Target, a DUF4258 domain-containing protein from Clostridia: MNQHGEYISLKVRFTFHAKKQMIERGIPEELVREAITNPGQVISQKTDISIFQILYRKDEKDYLLCVVARLQGELWLILTVYKTSKIKKYWGDHF

Starting nanobody, numbered sequentially along its chain: QVQLVESGGGLVQAGGTLKLSCAASGSDAVIDAMAWYRQAPGKQRELVASINIIGDTDYADSVKGRFTISKDNAENTLYLRMNSLKPEDTAVYYCKAAVIEEYDGYPYWGQGTQVTVSS

The predicted pose of the binder on its target:
């Protein structure tokens, strides 16, 4: 919500598939939203599909969250989500 | 819709190698993950190996170090290279794809390819 009380449009929607994957993999919605708003890395898959990635720590172990999303106008539709501890495979080779 | 066609099965002696292929064709739907399952006579279908959209792989303990799953994204083709085959690997091998259509995911299965390993 902005400081003027105006309606704030949604920037993120979840597919039912993504919601199921989040539950199965223990990925909280707040972390998915953080990946979209403050990604550490974004990889284009196709014109309208991107993978948003952030690093996070849980139970003293580092993980990479990967959020696969489709751009629909001004909205990101979350298609699926993954987490992996194989961070170097996807991250450590950039600068 | 998505169609999956497996090939590459056959008869091979123990210790041998086979390479299975699964060609995916159909709509422009997003494929989240693909996997190989197998079903031996009198047993339930079991996961052998999987690969997801970001390229992470997973394997059943019984095949680790012997089988390799891979995917050709340009051709939407899934592979399973099977080395050091054992008689207990004898089964019908099925390709599965988790496909995202609009807002939900749907599993698609191939018809299967027979692998027979003689001792």
């Amino acid at each position: 919500m902005n400081q003027h009380g105006e309606y704030i449009s949604l920037k993120v929607r979840f597919t039912f598939h993504a919601k199921k994957q989040m539950i199965e993999r223990g990925i909280p919605e707040e972390l998915v939203r953080e990946a979209i708003t403050n990604p550490g890395q974004v990889i284009s898959q196709k014109t309208d599909i991107s993978i948003f990635q952030i690093l996070y720590r849980k139970d003293e172990k580092d993980y990479l969250l990967c959020v696969v999303a489709r751009l629909q106008g001004e909205l990101w539709l979350i298609l699926t989500v993954y987490k992996t501890s194989k961070i170097k495979k996807y991250w450590g080779d950039h600068f | 819709q998505v169609q999956l066609v497996e090939s590459g099965g056959g008869l091979v002696q123990a210790g041998g190698t086979l390479k299975l292929s699964c060609a995916a064709s159909g709509s422009d739907a997003v494929i989240d993950a693909m996997a190989w399952y197998r079903q031996a006579p009198g047993k339930q279908r079991e996961l052998v190996a999987s690969i997801n959209i970001i390229g992470d792989t997973d394997y059943a303990d019984s095949v680790k170090g012997r089988f390799t799953i891979s995917k050709d994204n340009a051709e939407n083709t899934l592979y399973l290279r099977m080395n050091s085959l054992k008689p207990e690997d004898t089964a019908v091998y099925y390709c599965k794809a988790a496909v995202i259509e609009e807002y939900d995911g749907y599993p698609y299965w191939g018809q299967g390819t027979q692998v027979t390993v003689s001792s």

The target site spans a strand surface, including Ile49, Ile51, Cys66, Val68, Leu79, Thr80 and Tyr82, along with helical Phe16, His17 and Tyr90. All structures and binding effects here are computed, and none has been measured. Each candidate mutates the current lead, initially the starting nanobody.

Problem: What does D56M do in CDR2?

Solution: It is expected to help greatly. Binder Asp56 hydrogen-bonds to target Thr84 and Tyr90, whereas Met56 rests against both and Tyr82. Several backbone hydrogen bonds disappear, so a flexible nonpolar chain seems to suit this aromatic patch well enough to outweigh them. This becomes the current lead.

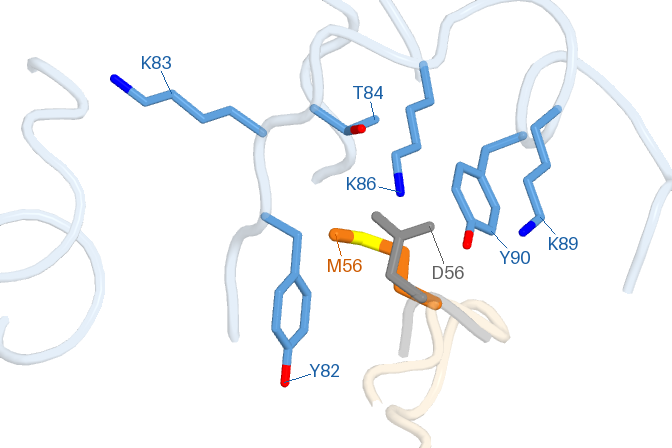
D56M near target Tyr82, Thr84 and Tyr90, with the old side chain gray, the new one orange and target residues blue. Only one of the repeated predictions is pictured each time, with dashes for its possible hydrogen bonds; only those that persist from model to model count as bonds in the text.

Problem: How does I100G in CDR3 fare?

Solution: It is expected to hurt badly. Binder Ile100 lies against target His17 and Leu79, and with glycine no reliable binding arrangement emerges. Losing that nonpolar bulk, and perhaps loosening the loop, could explain it. Ile100 stays.

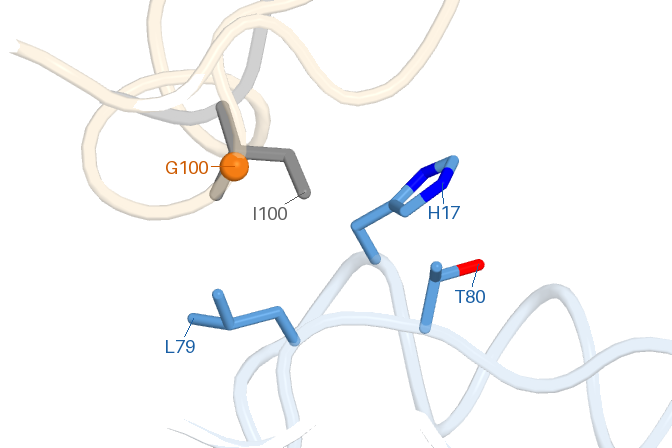
I100G beside target His17, Leu79 and Thr80.

Problem: What follows from V30A, G55N, I100F and D104V together?

Solution: The set is expected to hurt considerably and is dropped. In the binder, Ala30 gives up valine's contact with target Leu79, Phe100 trades target His17 for Thr80, and Val104 loses the salt bridge to target Lys20. Binder Asn55 reaches target Phe95, but Asp32 loses its hydrogen bond to target Thr80. No single mutation can be blamed.

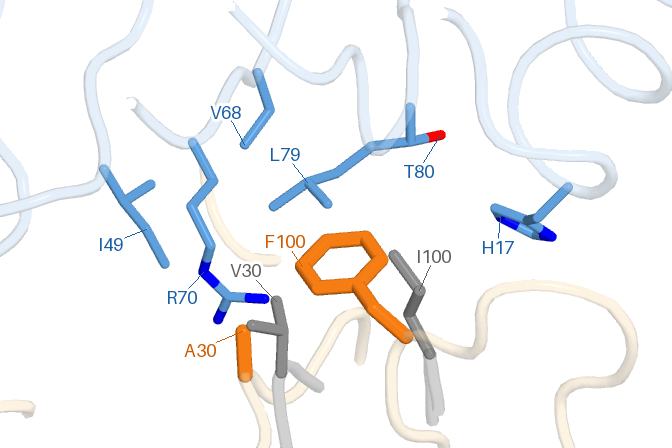
I100F and V30A with target His17, Ile49, Arg70, Leu79 and Thr80.

Problem: What about G55E in CDR2?

Solution: This is expected to hurt sharply, so glycine remains. Binder Gly55 only grazes target Tyr90 and Phe95, and Glu55 likewise skims Tyr90 and His94. Binder Asp32 stops nestling against target Tyr82. These small shifts explain little; the loop may need glycine's backbone freedom.

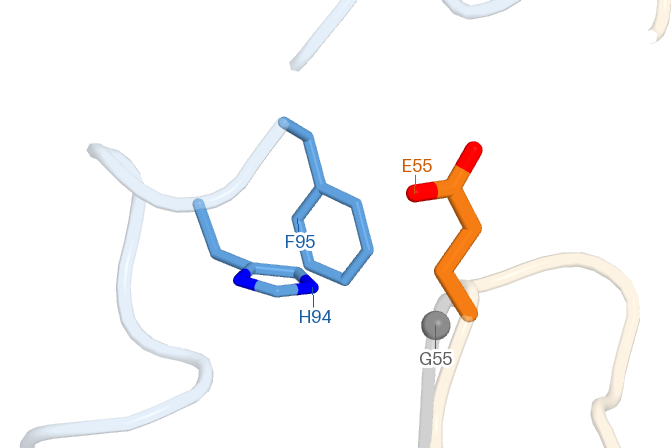
G55E near target His94 and Phe95.

Problem: How does I54L in CDR2 compare?

Solution: It is expected to hurt. Both binder side chains meet target Ile51, Cys66 and Tyr82, with leucine exchanging Phe95 for Val68. Farther away, the backbone bond to target Phe16 moves from binder Tyr103 to Glu102, and Val30 leaves target Leu79. Different branching may shift how the nanobody sits. Ile54 is retained.

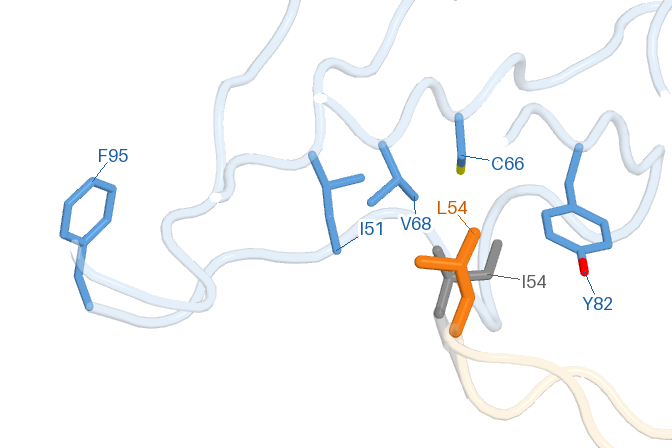
I54L among target Ile51, Cys66, Val68, Tyr82 and Phe95.

Problem: What happens with A33V, I53L, I54D and E102R?

Solution: Together they are expected to hurt severely, leaving the current lead in place. The complex cannot be modelled reliably. Binder Ala33 and Glu102 had only marginal contacts, while Ile53 and Ile54 covered target Val68, Ile51, Cys66 and Tyr82. Putting a charge into that greasy patch at 54 is a plausible cause, though not an isolated one.

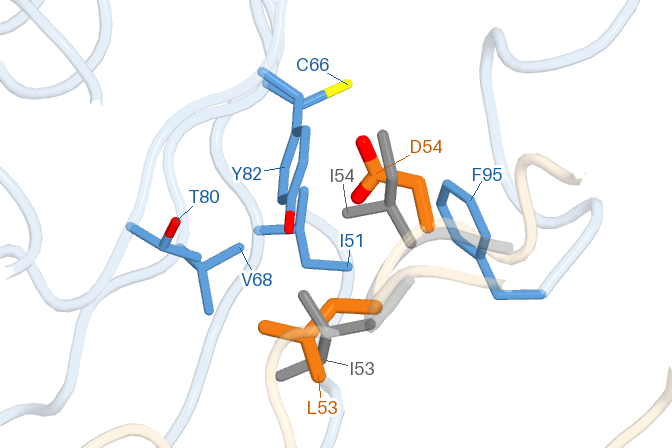
I54D and I53L, overlaid on the earlier design's pose, near target Ile51, Cys66, Val68 and Tyr82.

Problem: What is the effect of D104Y in CDR3?

Solution: It is expected to help and is carried forward. Binder Asp104's salt bridge to target Lys20 gives way to Tyr104 leaning on target Phe16, and binder Asp32 regains a backbone hydrogen bond to target Tyr82. Aromatic contact may be worth more here than a charge pair competing with water.

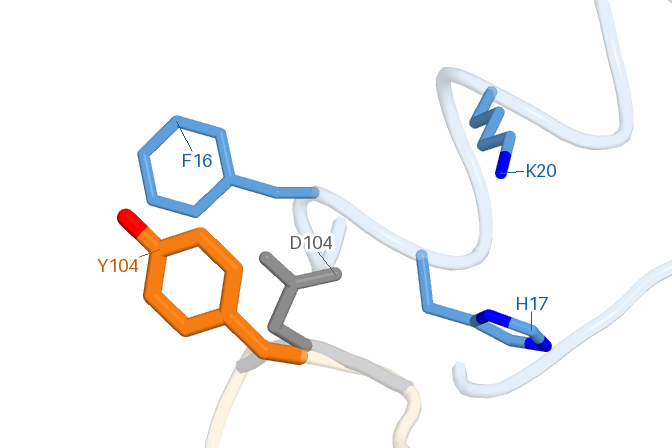
D104Y beside target Phe16, His17 and Lys20.

Problem: And T57N in CDR2?

Solution: It is expected to make little difference and is not adopted. Either binder residue merely brushes target Tyr90, as fits a peripheral position. Binder Ile54 gains contact with target Phe95, without evident benefit.

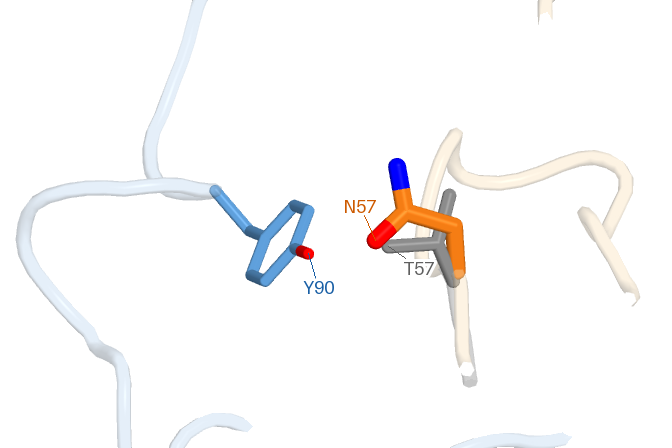
T57N near target Tyr90.

Problem: How do D28S, D32N, G55H and Y103F fare together?

Solution: They are expected to hurt greatly and are discarded. Binder Asp32 hydrogen-bonds to target His17, Thr80 and Tyr82; Asn32 keeps only a bond to Tyr82. Binder positions 28 and 55 remain marginal, and Phe103 preserves tyrosine's contacts. The thinner network at 32 is a likely contributor, although removing Gly55 could also matter.

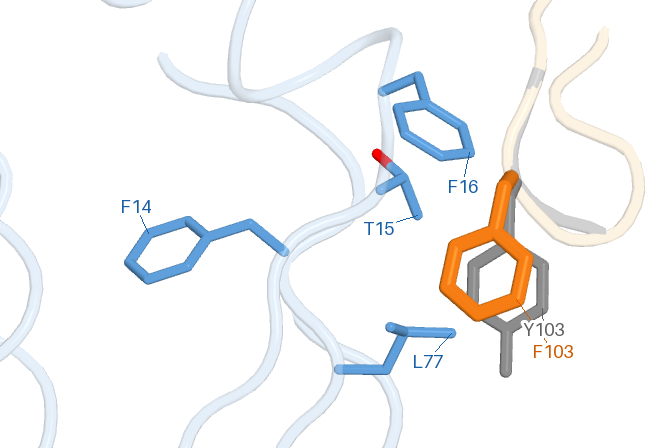
Y103F with target Phe14, Thr15, Phe16 and Leu77.

Problem: What comes of A29L, E102G, Y103D and G105S?

Solution: This combination is expected to help and becomes the current lead. Binder Leu29 adds a backbone hydrogen bond to target Lys46, Ser105 settles against target His17, and Gly102 stays marginal. Binder Asp103 sheds the ring's contacts with target Thr15, Phe16 and Leu77 but keeps the backbone pairing with Phe16 and His17. Meanwhile binder Asp28 forms a salt bridge with target Arg70, and Val30 moves from target Leu79 to Ile49. The credit belongs to the group.

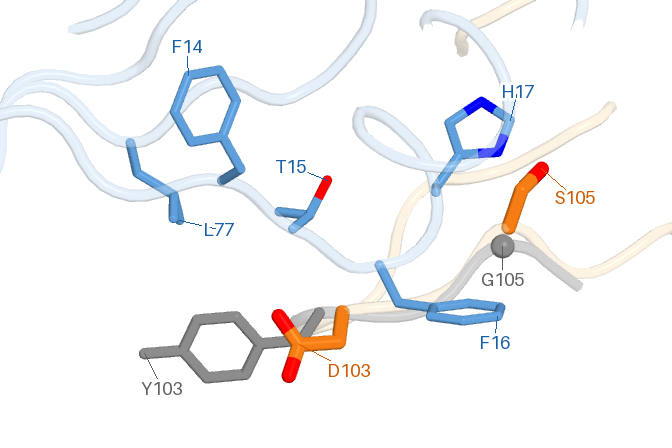
Y103D and G105S near target Thr15, Phe16, His17 and Leu77.

Problem: What does N52L do in CDR2?

Solution: It is expected to hurt heavily, so Asn52 stays. Both binder residues touch target Tyr82, but with leucine, binder Met56 loses that ring and Asp32 loses its bond to target Thr80. A compact polar residue may let these neighbors sit properly.

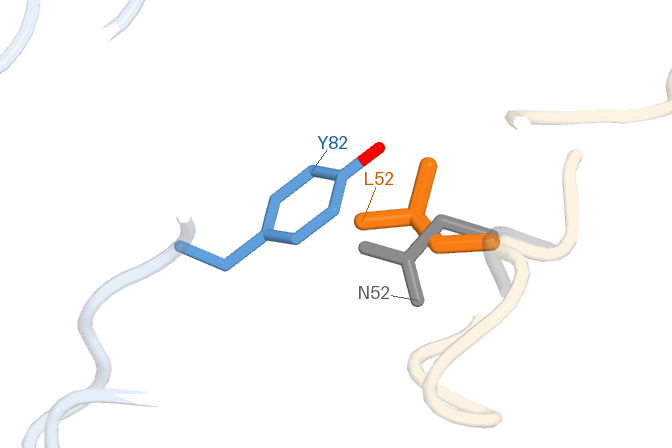
N52L beside target Tyr82.

Problem: What about L29I, D32I, I54F and G102A together?

Solution: This candidate is expected to hurt substantially and is set aside. Binder Ile32 cannot make aspartate's side-chain hydrogen bonds, while positions 29 and 102 keep their contacts. Binder Phe54 spreads onto target Val68, Thr80 and Val81, yet Asn52 leaves target Tyr82 and Ile100 leaves target Leu79 and Thr80. Lost polar pairing and crowding may both contribute.

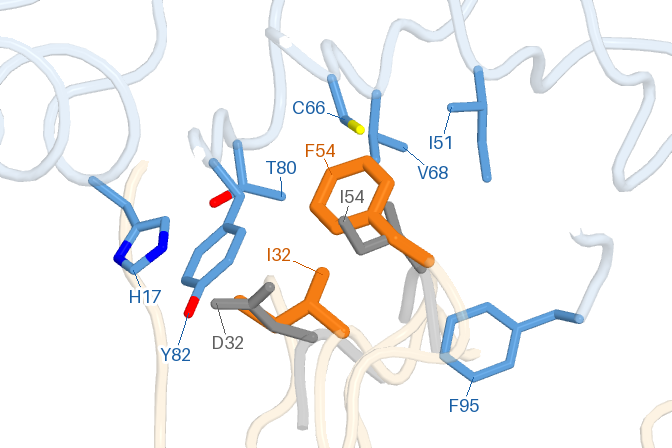
I54F and D32I among target His17, Ile51, Cys66, Thr80 and Tyr82.

Problem: How do D28Y, N52Y, M56W and Y104I compare?

Solution: They are expected to hurt, and the current lead stands. Binder Tyr28 swaps the salt bridge with target Arg70 for a hydrogen bond to Asp48. Binder Trp56 additionally reaches target Cys66 and Lys83, while Tyr52 and Ile104 keep their predecessors' partners. Target Thr80 loses its bond from binder Asp32 and its contact with Ile100. The added bulk may displace these neighbors, but individual effects are unresolved.

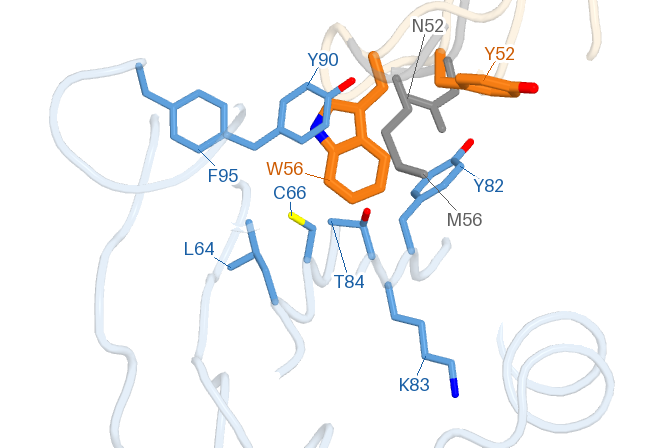
M56W and N52Y near target Cys66, Tyr82, Lys83, Thr84 and Tyr90.

Problem: What is the effect of M56D?

Solution: It is expected to hurt. Binder Met56's contacts with target Tyr82, Thr84 and Tyr90 are replaced by a backbone hydrogen bond to Tyr90, and binder Gly55 gains one to target Lys89. Nonpolar coverage again appears more valuable here, and methionine is kept.

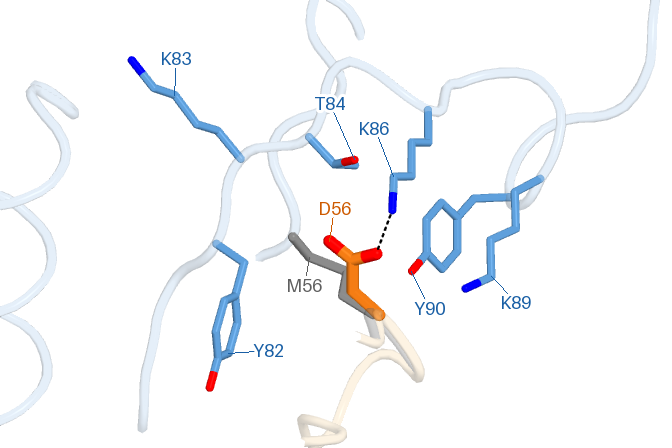
M56D near target Tyr82, Thr84, Lys89 and Tyr90.

Problem: How does D32P in CDR1 fare?

Solution: It is expected to hurt markedly. Binder Pro32 retains the backbone bond to target Tyr82 but loses aspartate's side-chain bonds to His17, Thr80 and Tyr82. Binder Met56 and Ile100 also lose contacts. This suggests the carboxylate anchors the interface, though proline's rigidity may contribute. Asp32 stays.

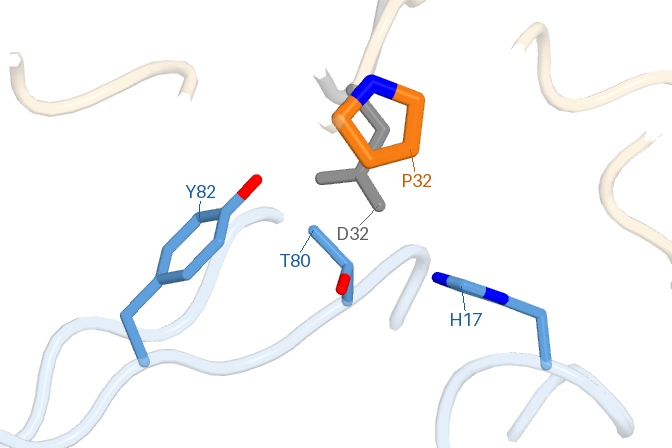
D32P with target His17, Thr80 and Tyr82.

Problem: What does I53W do in CDR2?

Solution: It is expected to leave binding about the same and is not kept. Binder Trp53 retains isoleucine's contacts with target Val68 and Tyr82, reaches Ile49 and hydrogen-bonds to Gln45. However, binder Val30, Ile54 and Met56 each lose a contact, which may cancel the gain.

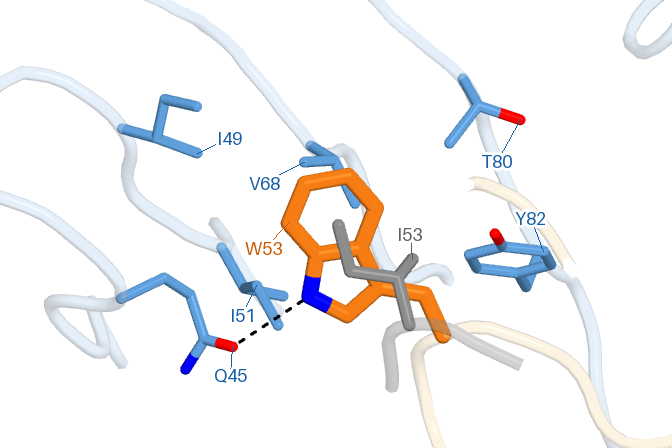
I53W among target Gln45, Ile49, Val68 and Tyr82.

The best design carries D56M, D104Y, A29L, E102G, Y103D and G105S, and is predicted to bind far better than the start: QVQLVESGGGLVQAGGTLKLSCAASGSDLVIDAMAWYRQAPGKQRELVASINIIGMTDYADSVKGRFTISKDNAENTLYLRMNSLKPEDTAVYYCKAAVIEGDYSYPYWGQGTQVTVSS

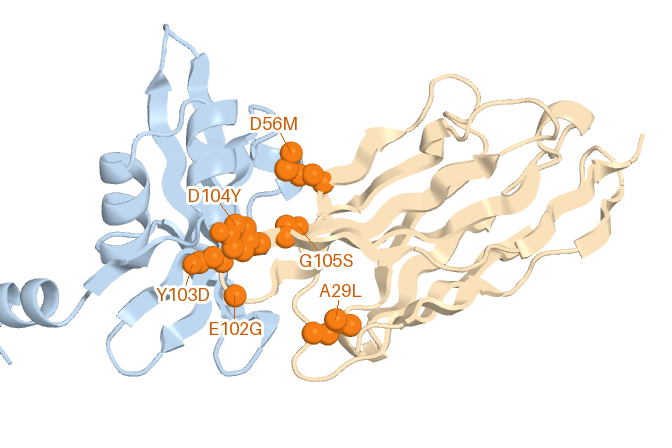
The final complex, with the target pale blue, the binder pale orange and side chains that differ from the start as orange spheres.

The predictions favor a polar anchor surrounded by well-fitted nonpolar side chains. Binder Asp32 bonds to target His17, Thr80 and Tyr82. Around it, they favor Ile54 against target Ile51 and Cys66, Met56 across target Tyr82, Thr84 and Tyr90, Ile100 against target His17 and Leu79, and aromatic Tyr104 on target Phe16. Binder position 103 pairs with the target backbone and can do so without a ring, while 53 tolerates tryptophan and 57 asparagine.

They also favor keeping binder Asn52 and Gly55, and disfavor removing the carboxylate at 32, stripping the side chain at 100, rebranching 54 or placing aspartate at 56. Extra bulk appears to offer little when it costs neighboring residues their contacts.